# Mutating a nanobody against an HxlR family regulator

The target is a bacterial transcriptional regulator of the HxlR family.

Target sequence: MKRLRKTYGCPVELSLDFVGGKWKTVILAWLKEAPHRYNELRARLPDISDKVLTERLKDLEMLGLITKAQAPGQPGVQLYLLTERGESLRPVLDALYAWGADMAHELKVSVGTPRPRQRRRYRQEEPEPA

Starting nanobody, numbered sequentially along the chain: EVQLVESGGGLVQAGGSLRLSCAASGFSISTARAYWYRQAPGKEREWVAAILFRDKLAYADSVKGRFTISRDNSKNTVYLQMNSLKPEDTAVYYCNVIPRDSSGIILAYWGQGTQVTVSS

Co-folded model of the target and the binder:
């Protein structure tokens, strides 16, 4: 479990220890829609590195917000999903989305569906399947 | 033994209705989370509807107002009522059930899929 302080100046500080940073919140936002395999989450977040995604998933697991499930008869297939504690964040995640959408409209910032990563082959992109 | 069996698919004309069933045996669905997914030919599987913790319901935007997920604990069955069907709803529909687990390993069960074909 991520270490928590005994006291906080206000409840928002505690909340940020759980969901602070862009990647943790966005991962949770996708998982509230459905369980995802690692590669499905990776595809949702094309700008995240594998190292960072793995670290954020471990952090979320240690905070008790997500867990893993297996498909019976397919032991290599694991899904990330919200725990009951993670599901309790749904109203918070929905509010962040709504506020962000309003702000994007006000500031004329473009938002949309994550696109596949744009990498050139010679820039150390993974080899294409044979 | 744990099984999920989907049924209720078939051929229907646009504007029609179907009710899919996902019958579980070997565990109680009363505390489980349940999901419906669908997969059209040549496309990735997509989420359709869910029953979450404390029976909170969620739907994909493409089916809101047309589809209803529910469960019947006495029959240990999850349903997907599909109304106002469109050709775009043509897919194999899969249920996914995640039982409440107190043992430390969480298992996600999938059914075999049931075909829904909506003709124009």
């Amino acid at each position: 479990m991520k270490r928590l302080r005994k006291t906080y100046g206000c409840p928002v500080e505690l909340s940020l220890d759980f969901v602070g940073g862009k990647w943790k919140t966005v991962i949770l936002a996708w998982l509230k829609e459905a369980p995802h395999r690692y590669n499905e989450l990776r595809a949702r977040l094309p700008d995240i590195s594998d190292k960072v995604l793995t670290e954020r998933l471990k952090d979320l697991e240690m905070l008790g917000l997500i867990t893993k499930a297996q498909a019976p008869g397919q032991p290599g297939v694991q899904l990330y999903l919200l725990t009951e504690r993670g599901e309790s964040l749904r109203p918070v995640l929905d509010a962040l989305y709504a506020w962000g959408a309003d702000m994007a409209h006000e500031l004329k910032v473009s938002v949309g569906t994550p696109r596949p990563r744009q990498r050139r082959r010679y820039r150390q992109e993974e080899p294409e399947p044979a | 033994e744990v099984q999920l069996v989907e049924s209720g698919g078939g051929l229907v004309q646009a504007g029609g209705s179907l009710r899919l069933s996902c019958a579980a045996s070997g565990f109680s669905i009363s505390t489980a989370r349940a999901y419906w997914y669908r997969q059209a030919p040549g496309k990735e599987r997509e989420w359709v509807a869910a029953i979450l913790f404390r029976d909170k319901l969620a739907y994909a935007d493409s089916v809101k107002g047309r589809f209803t997920i529910s469960r019947d604990n006495s029959k240990n069955t999850v349903y997907l009522q599909m109304n106002s069907l469109k050709p775009e709803d043509t897919a194999v529909y899969y249920c996914n059930v995640i039982p409440r687990d107190s043992s430390g390993i969480i298992l996600a069960y999938w059914g075999q899929g049931t075909q829904v074909t909506v003709s124009s």

Every structure and binding change here is a computational prediction rather than an observation.

## Trial 1: I106T

Problem: True or false: I106T, in CDR3, is predicted to outperform the starting design.

Solution: True, and it becomes the template, the design that further mutations build on. The binder's Ile106 lies against the target's strand residues Thr67 and Ala69, pairing backbones with Gln70. The smaller, more polar threonine keeps the Ala69 contact and that hydrogen bond but leaves Thr67 as the pose shifts. These contacts don't explain the gain.

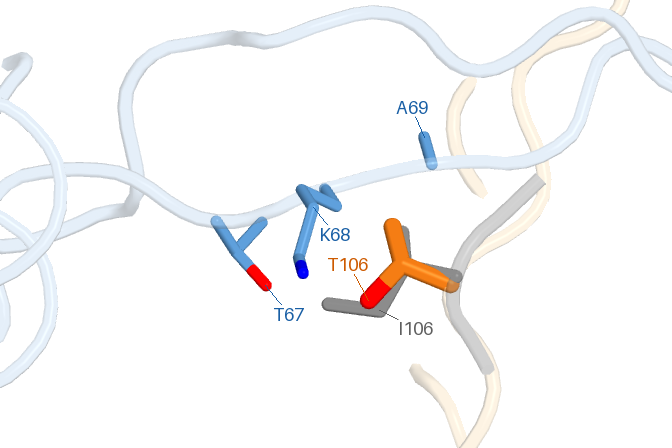
I106T near target Thr67 and Ala69, old binder overlaid on the new pose, with the old side chain gray, the new orange and target residues blue. The close-ups each come from a single predicted structure, whose polar contacts are dashed; the text counts only contacts that most of the models share.

## Trial 2: D55G/A58Y

Problem: Does D55G/A58Y, in CDR2, help or hurt predicted binding?

Solution: It helps, and both mutations join the template. Neither binder position had a steady contact, and Gly55 still has none. Tyr58, however, reaches a target helix, packing against Glu87, Arg90 and Pro91 and hydrogen bonding to Glu87's backbone. The pose shifts, and binder Arg33 picks up target Glu84. The ring's broad surface plausibly contributes, though the mutations aren't separated here.

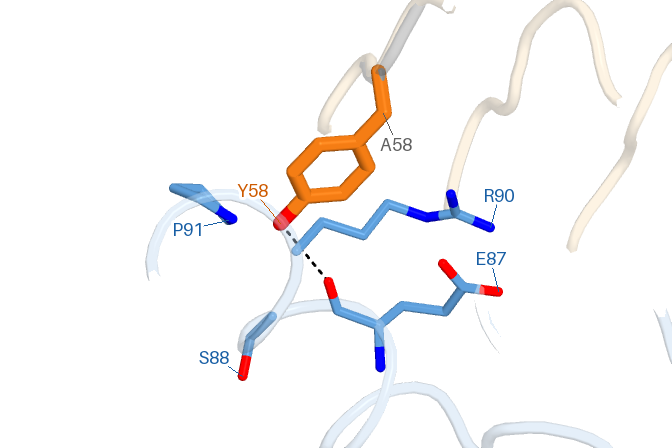
A58Y beside target Glu87, Arg90 and Pro91, old binder overlaid on the new pose.

## Trial 3: L52H/L107T

Problem: Does L52H/L107T weaken predicted binding?

Solution: Yes, severely. In the template, CDR2's Leu52 rests on target Glu87 and CDR3's Leu107 on target Pro72. The variant has no reliable pose. Both replacements are more polar and may suit these nonpolar contacts poorly, but either could be responsible.

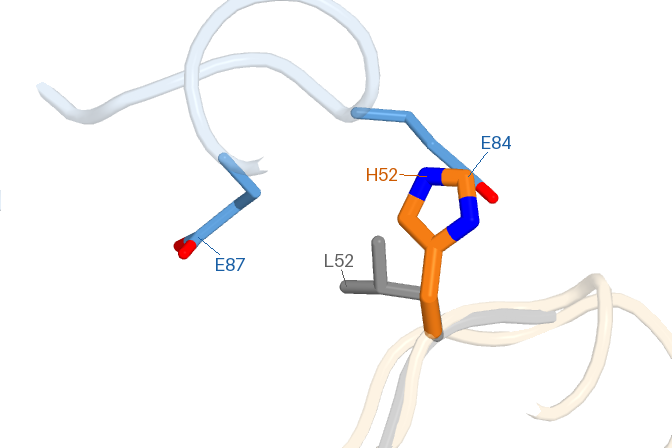
L52H near target Glu84 and Glu87, overlaid on the template's pose.

## Trial 4: R33Y

Problem: Up, down or flat: predicted binding after R33Y, in CDR1?

Solution: Far down. The binder's Arg33 hydrogen bonds to the backbone of target Leu82 and lies against Thr83 and Glu84. With tyrosine there, the nanobody cannot be placed confidently. A rigid, neutral ring may be hard to accommodate among this template's neighboring residues.

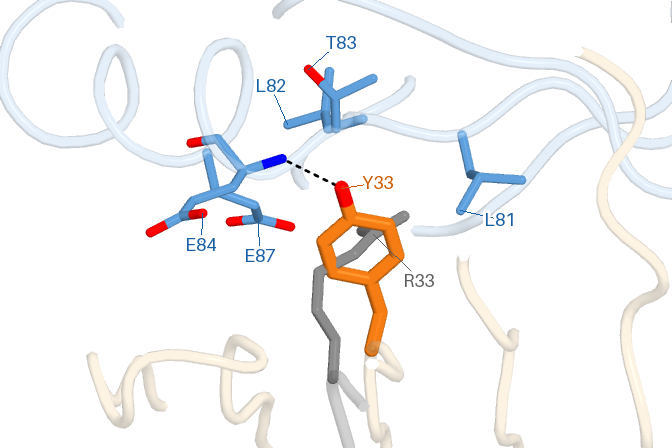
R33Y beside target Leu82, Thr83 and Glu84.

## Trial 5: A32G

Problem: True or false: the CDR1 variant A32G would beat the template in modelled binding.

Solution: False, it would underperform. Neither alanine nor glycine touches the target steadily, so contacts offer no explanation. Glycine frees the backbone, and any effect may be indirect, through the loop's shape.

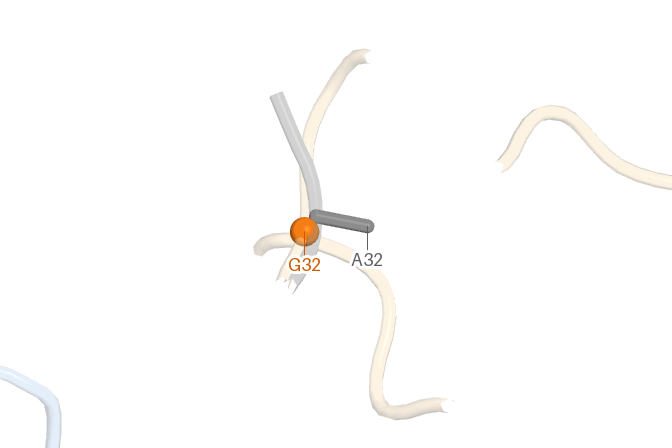
A32G, with no target residue close enough to draw.

## Trial 6: R54A/Y58F/L107R/Y109N

Problem: Is R54A/Y58F/L107R/Y109N expected to help or hurt?

Solution: It hurts badly, leaving no dependable pose. In CDR2, it trims Arg54, which only grazes target Glu84, and removes Tyr58's hydroxyl. In CDR3, it makes Leu107 charged and Tyr109 small and polar. Both pack against target Pro72, so losing that nonpolar cover is one possible cause.

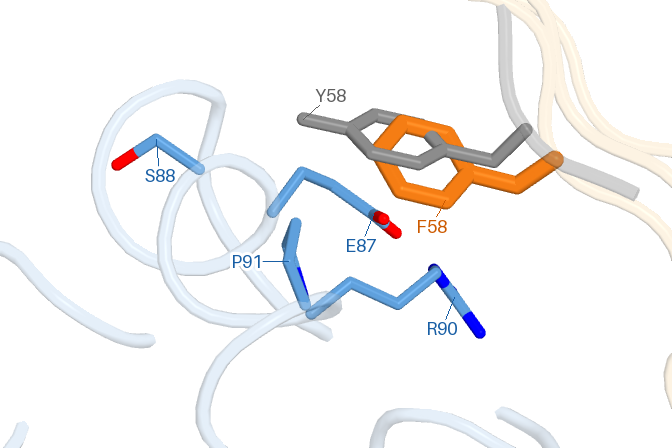
Y58F beside target Glu87, Arg90 and Pro91.

## Trial 7: Y35F/F53P/Y58F/I98E

Problem: Does Y35F/F53P/Y58F/I98E weaken computed binding?

Solution: Yes, greatly, and no convincing pose emerges. The binder's Tyr35 and Tyr58 lose the hydroxyls available for bonding to target Glu87. Proline replaces the Phe53 ring on target Glu84 and constrains CDR2. Glutamate replaces CDR3's Ile98, bringing charge to a hydrophobic contact with target Leu81. The blame can't be assigned to any one change.

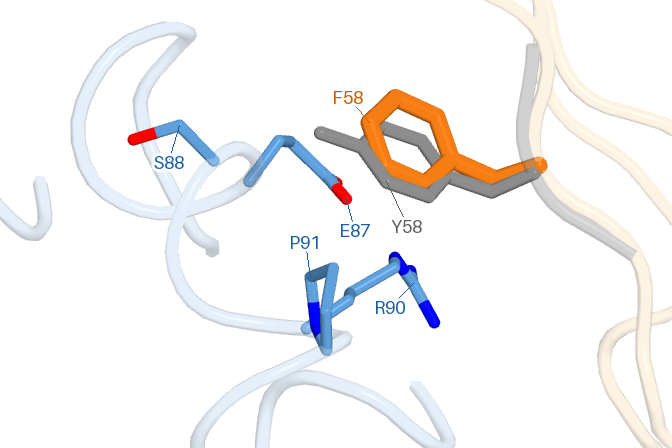
Y58F near target Glu87, Arg90 and Pro91, overlaid on the template's pose.

## Trial 8: Y58D/L107H

Problem: Up, down or flat: modelled binding after Y58D/L107H?

Solution: Sharply down, with no trustworthy pose. Aspartate swaps the binder's Tyr58 ring for a short acid near the target's acidic Glu87, while histidine replaces the leucine on target Pro72. Lost packing or charge repulsion could be at work.

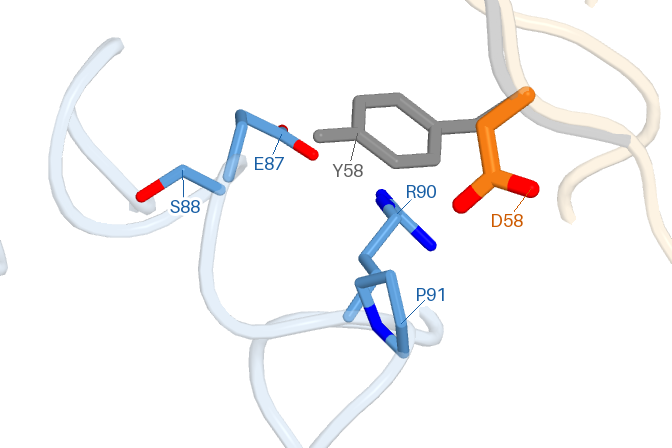
Y58D near target Glu87, Arg90 and Pro91, overlaid on the template's pose.

## Trial 9: Y58V

Problem: True or false: Y58V is predicted to bind better than the template.

Solution: False, it does far worse, and its placement is uncertain. This mutation isolates binder position 58. Valine is hydrophobic but short, and probably cannot span target Glu87, Arg90 and Pro91 as the ring does.

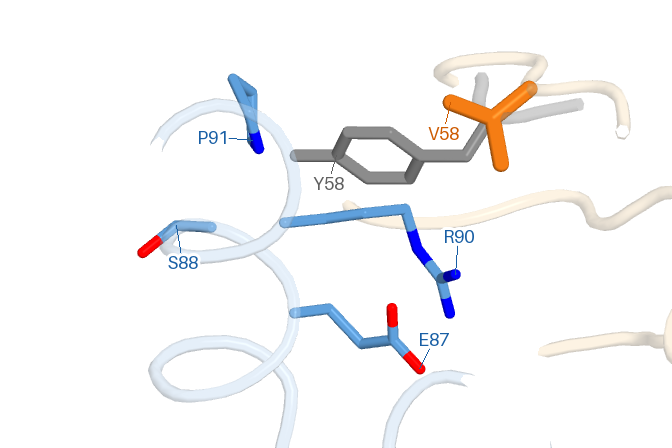
Y58V beside target Glu87, Arg90 and Pro91.

## Trial 10: F53Y/T106I

Problem: Does F53Y/T106I help or hurt computed binding?

Solution: Neither, so the template stays. Binder Tyr53 packs on target Glu84 as phenylalanine did and adds a hydrogen bond through its own backbone, while Tyr58 loses its bond to target Glu87. Ile106 matches the contacts Thr106 makes in this template, with target Thr67, Ala69 and Gln70. The changes may offset each other, or each may matter little.

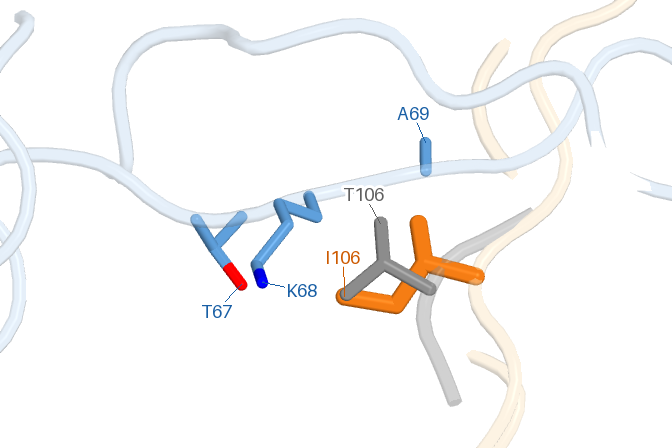
T106I beside target Thr67, Lys68 and Ala69.

## Trial 11: Y109F

Problem: Does Y109F, in CDR3, weaken predicted binding?

Solution: No, binding looks unaffected, and the template keeps tyrosine. Either ring rests on the target's loop residue Pro72. Aromatic faces stack well against proline, and the hydroxyl appears dispensable.

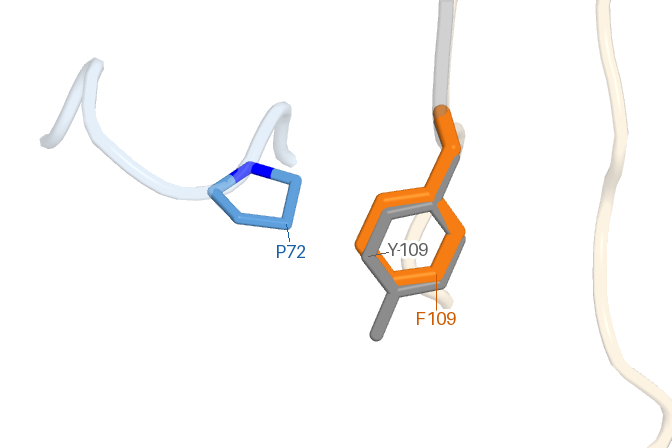
Y109F beside target Pro72.

## Trial 12: R33Q/R54Y

Problem: Up, down or flat: expected binding after R33Q/R54Y?

Solution: Well down, with no settled pose. Binder Arg33 contacts target Leu82, Thr83 and Glu84, and Arg54 brushes Glu84. Removing both positive charges near that acid might matter in this template, as might the new shapes, but the causes can't be separated.

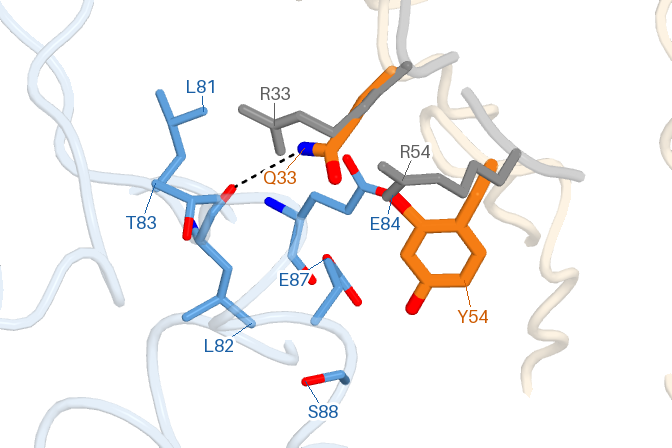
R33Q/R54Y near target Leu82, Thr83, Glu84 and Glu87.

## Trial 13: A32G/R33Y/F53Q/P99V

Problem: True or false: A32G/R33Y/F53Q/P99V would outperform the template in predicted binding.

Solution: True, by a wide margin, and all four mutations enter the template. Binder Tyr33 takes over arginine's role, bonding to target Leu82's backbone and packing on Thr83 and Glu84. Gln53 trades phenylalanine's packing on Glu84 for a hydrogen bond from its own backbone. Positions 32 and 99 have no steady contacts before or after.

A32G and R33Y each hurt alone, so context matters. Glycine, glutamine or the loss of CDR3's proline may let the loops settle around the new ring, but no single mutation can take the credit.

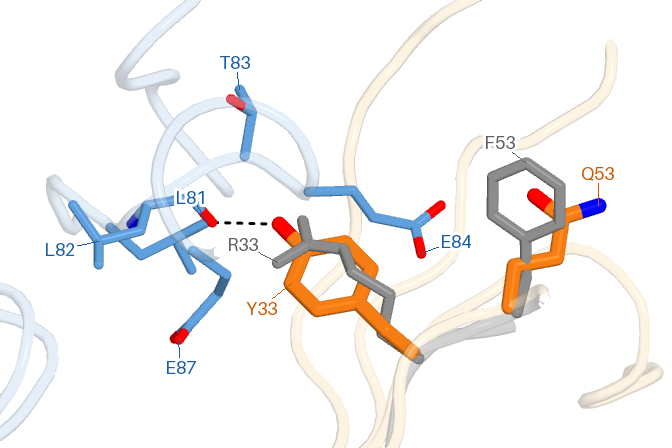
R33Y/F53Q beside target Leu82, Thr83 and Glu84.

## Trial 14: Q53T/Y58T/I98Y/Y109F

Problem: Does Q53T/Y58T/I98Y/Y109F help or hurt modelled binding?

Solution: It hurts a great deal. Binder Thr58 only skims target Glu87 and Arg90, losing the hydrogen bond and the Pro91 contact. Thr53 still bonds to target Glu84, Tyr98 adds Ala69 to its Leu81 contact, and Phe109 stays on Pro72. As the pose shifts, binder Arg54 settles against Glu84 and Leu107 leaves Pro72. Given Y58V, the missing ring is the likeliest suspect.

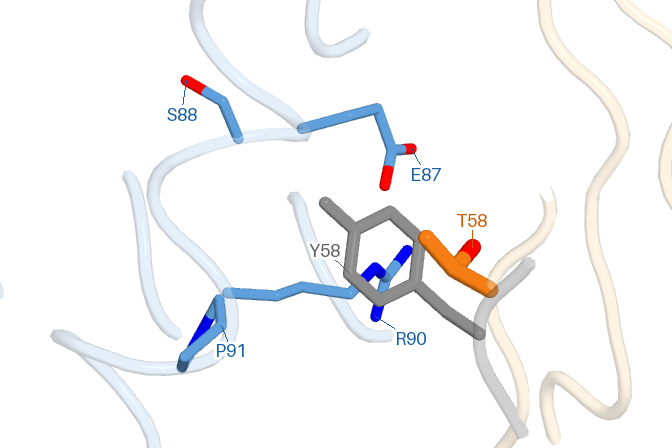
Y58T beside target Glu87, Arg90 and Pro91.

## Trial 15: Y35L

Problem: Is Y35L, in CDR1, predicted to weaken binding?

Solution: No, it roughly ties and is not kept. Binder Tyr35 packs against and hydrogen bonds to target Glu87, whereas leucine just grazes Glu87 and Arg90. Tyr58 also loses its Glu87 bond, and binder Asp61 nears the like-charged target Asp94. New packing may compensate, with binder Tyr33 reaching Glu87 and Tyr58 reaching Ser88.

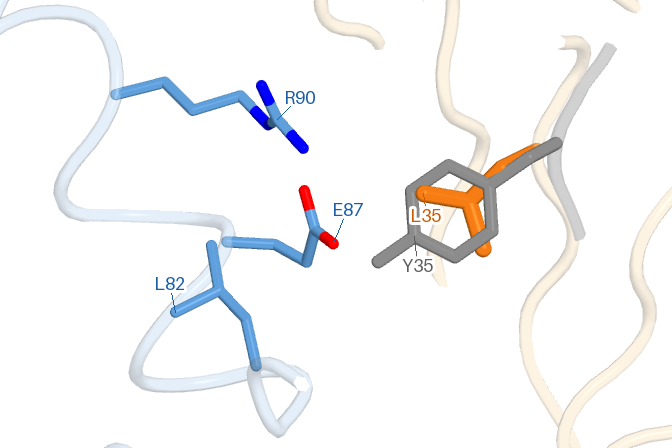
Y35L beside target Leu82, Glu87 and Arg90.

## Trial 16: Y58F

Problem: Up, down or flat: predicted binding after Y58F?

Solution: Flat, and the template stands. Phenylalanine gives up the hydrogen bond to target Glu87's backbone but still covers Glu87, Arg90 and Pro91. The ring seems to matter more than the hydroxyl, suggesting that the setbacks in trials 6 and 7 involved their other mutations.

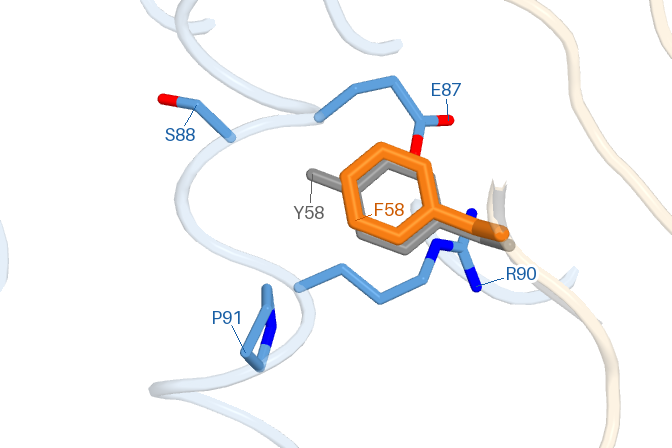
Y58F beside target Glu87, Arg90 and Pro91.

## What this target wants

The best design comes from trial 13 and carries A32G/R33Y/F53Q/D55G/A58Y/P99V/I106T. It is predicted to bind far better than the starting nanobody, with moderate confidence in its interface.

Final sequence: EVQLVESGGGLVQAGGSLRLSCAASGFSISTGYAYWYRQAPGKEREWVAAILQRGKLYYADSVKGRFTISRDNSKNTVYLQMNSLKPEDTAVYYCNVIVRDSSGITLAYWGQGTQVTVSS

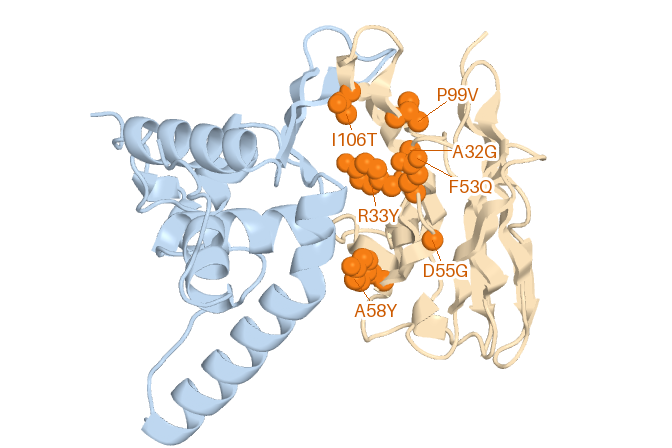
The final complex, with the target pale blue, the binder pale orange and side chains that differ from the start as orange spheres.

On the target's helix, the predictions favor an aromatic ring at binder position 58, either tyrosine or phenylalanine, across Glu87, Arg90 and Pro91. Binder Leu52 and Gln53 meet target Glu84, and position 35, near Glu87, accepts tyrosine or leucine. Binder position 33 bonds to target Leu82's backbone using arginine or, alongside the other trial 13 mutations, tyrosine.

Along the target's strand, binder residues 106 and 108 pair backbones with Gln70, and threonine is modestly favored over isoleucine at 106. Nonpolar packing comes from binder Ile98 on target Leu81, and from Leu107 and a ring at 109 on target Pro72. The framework contributes too, including a salt bridge from binder Glu44 to target Arg44.

The predictions argue against short side chains at 58, and against adding A32G or R33Y alone. Polar or charged replacements at 52, 98, 107 and 109 also look risky, although they were only tried in combination with other mutations.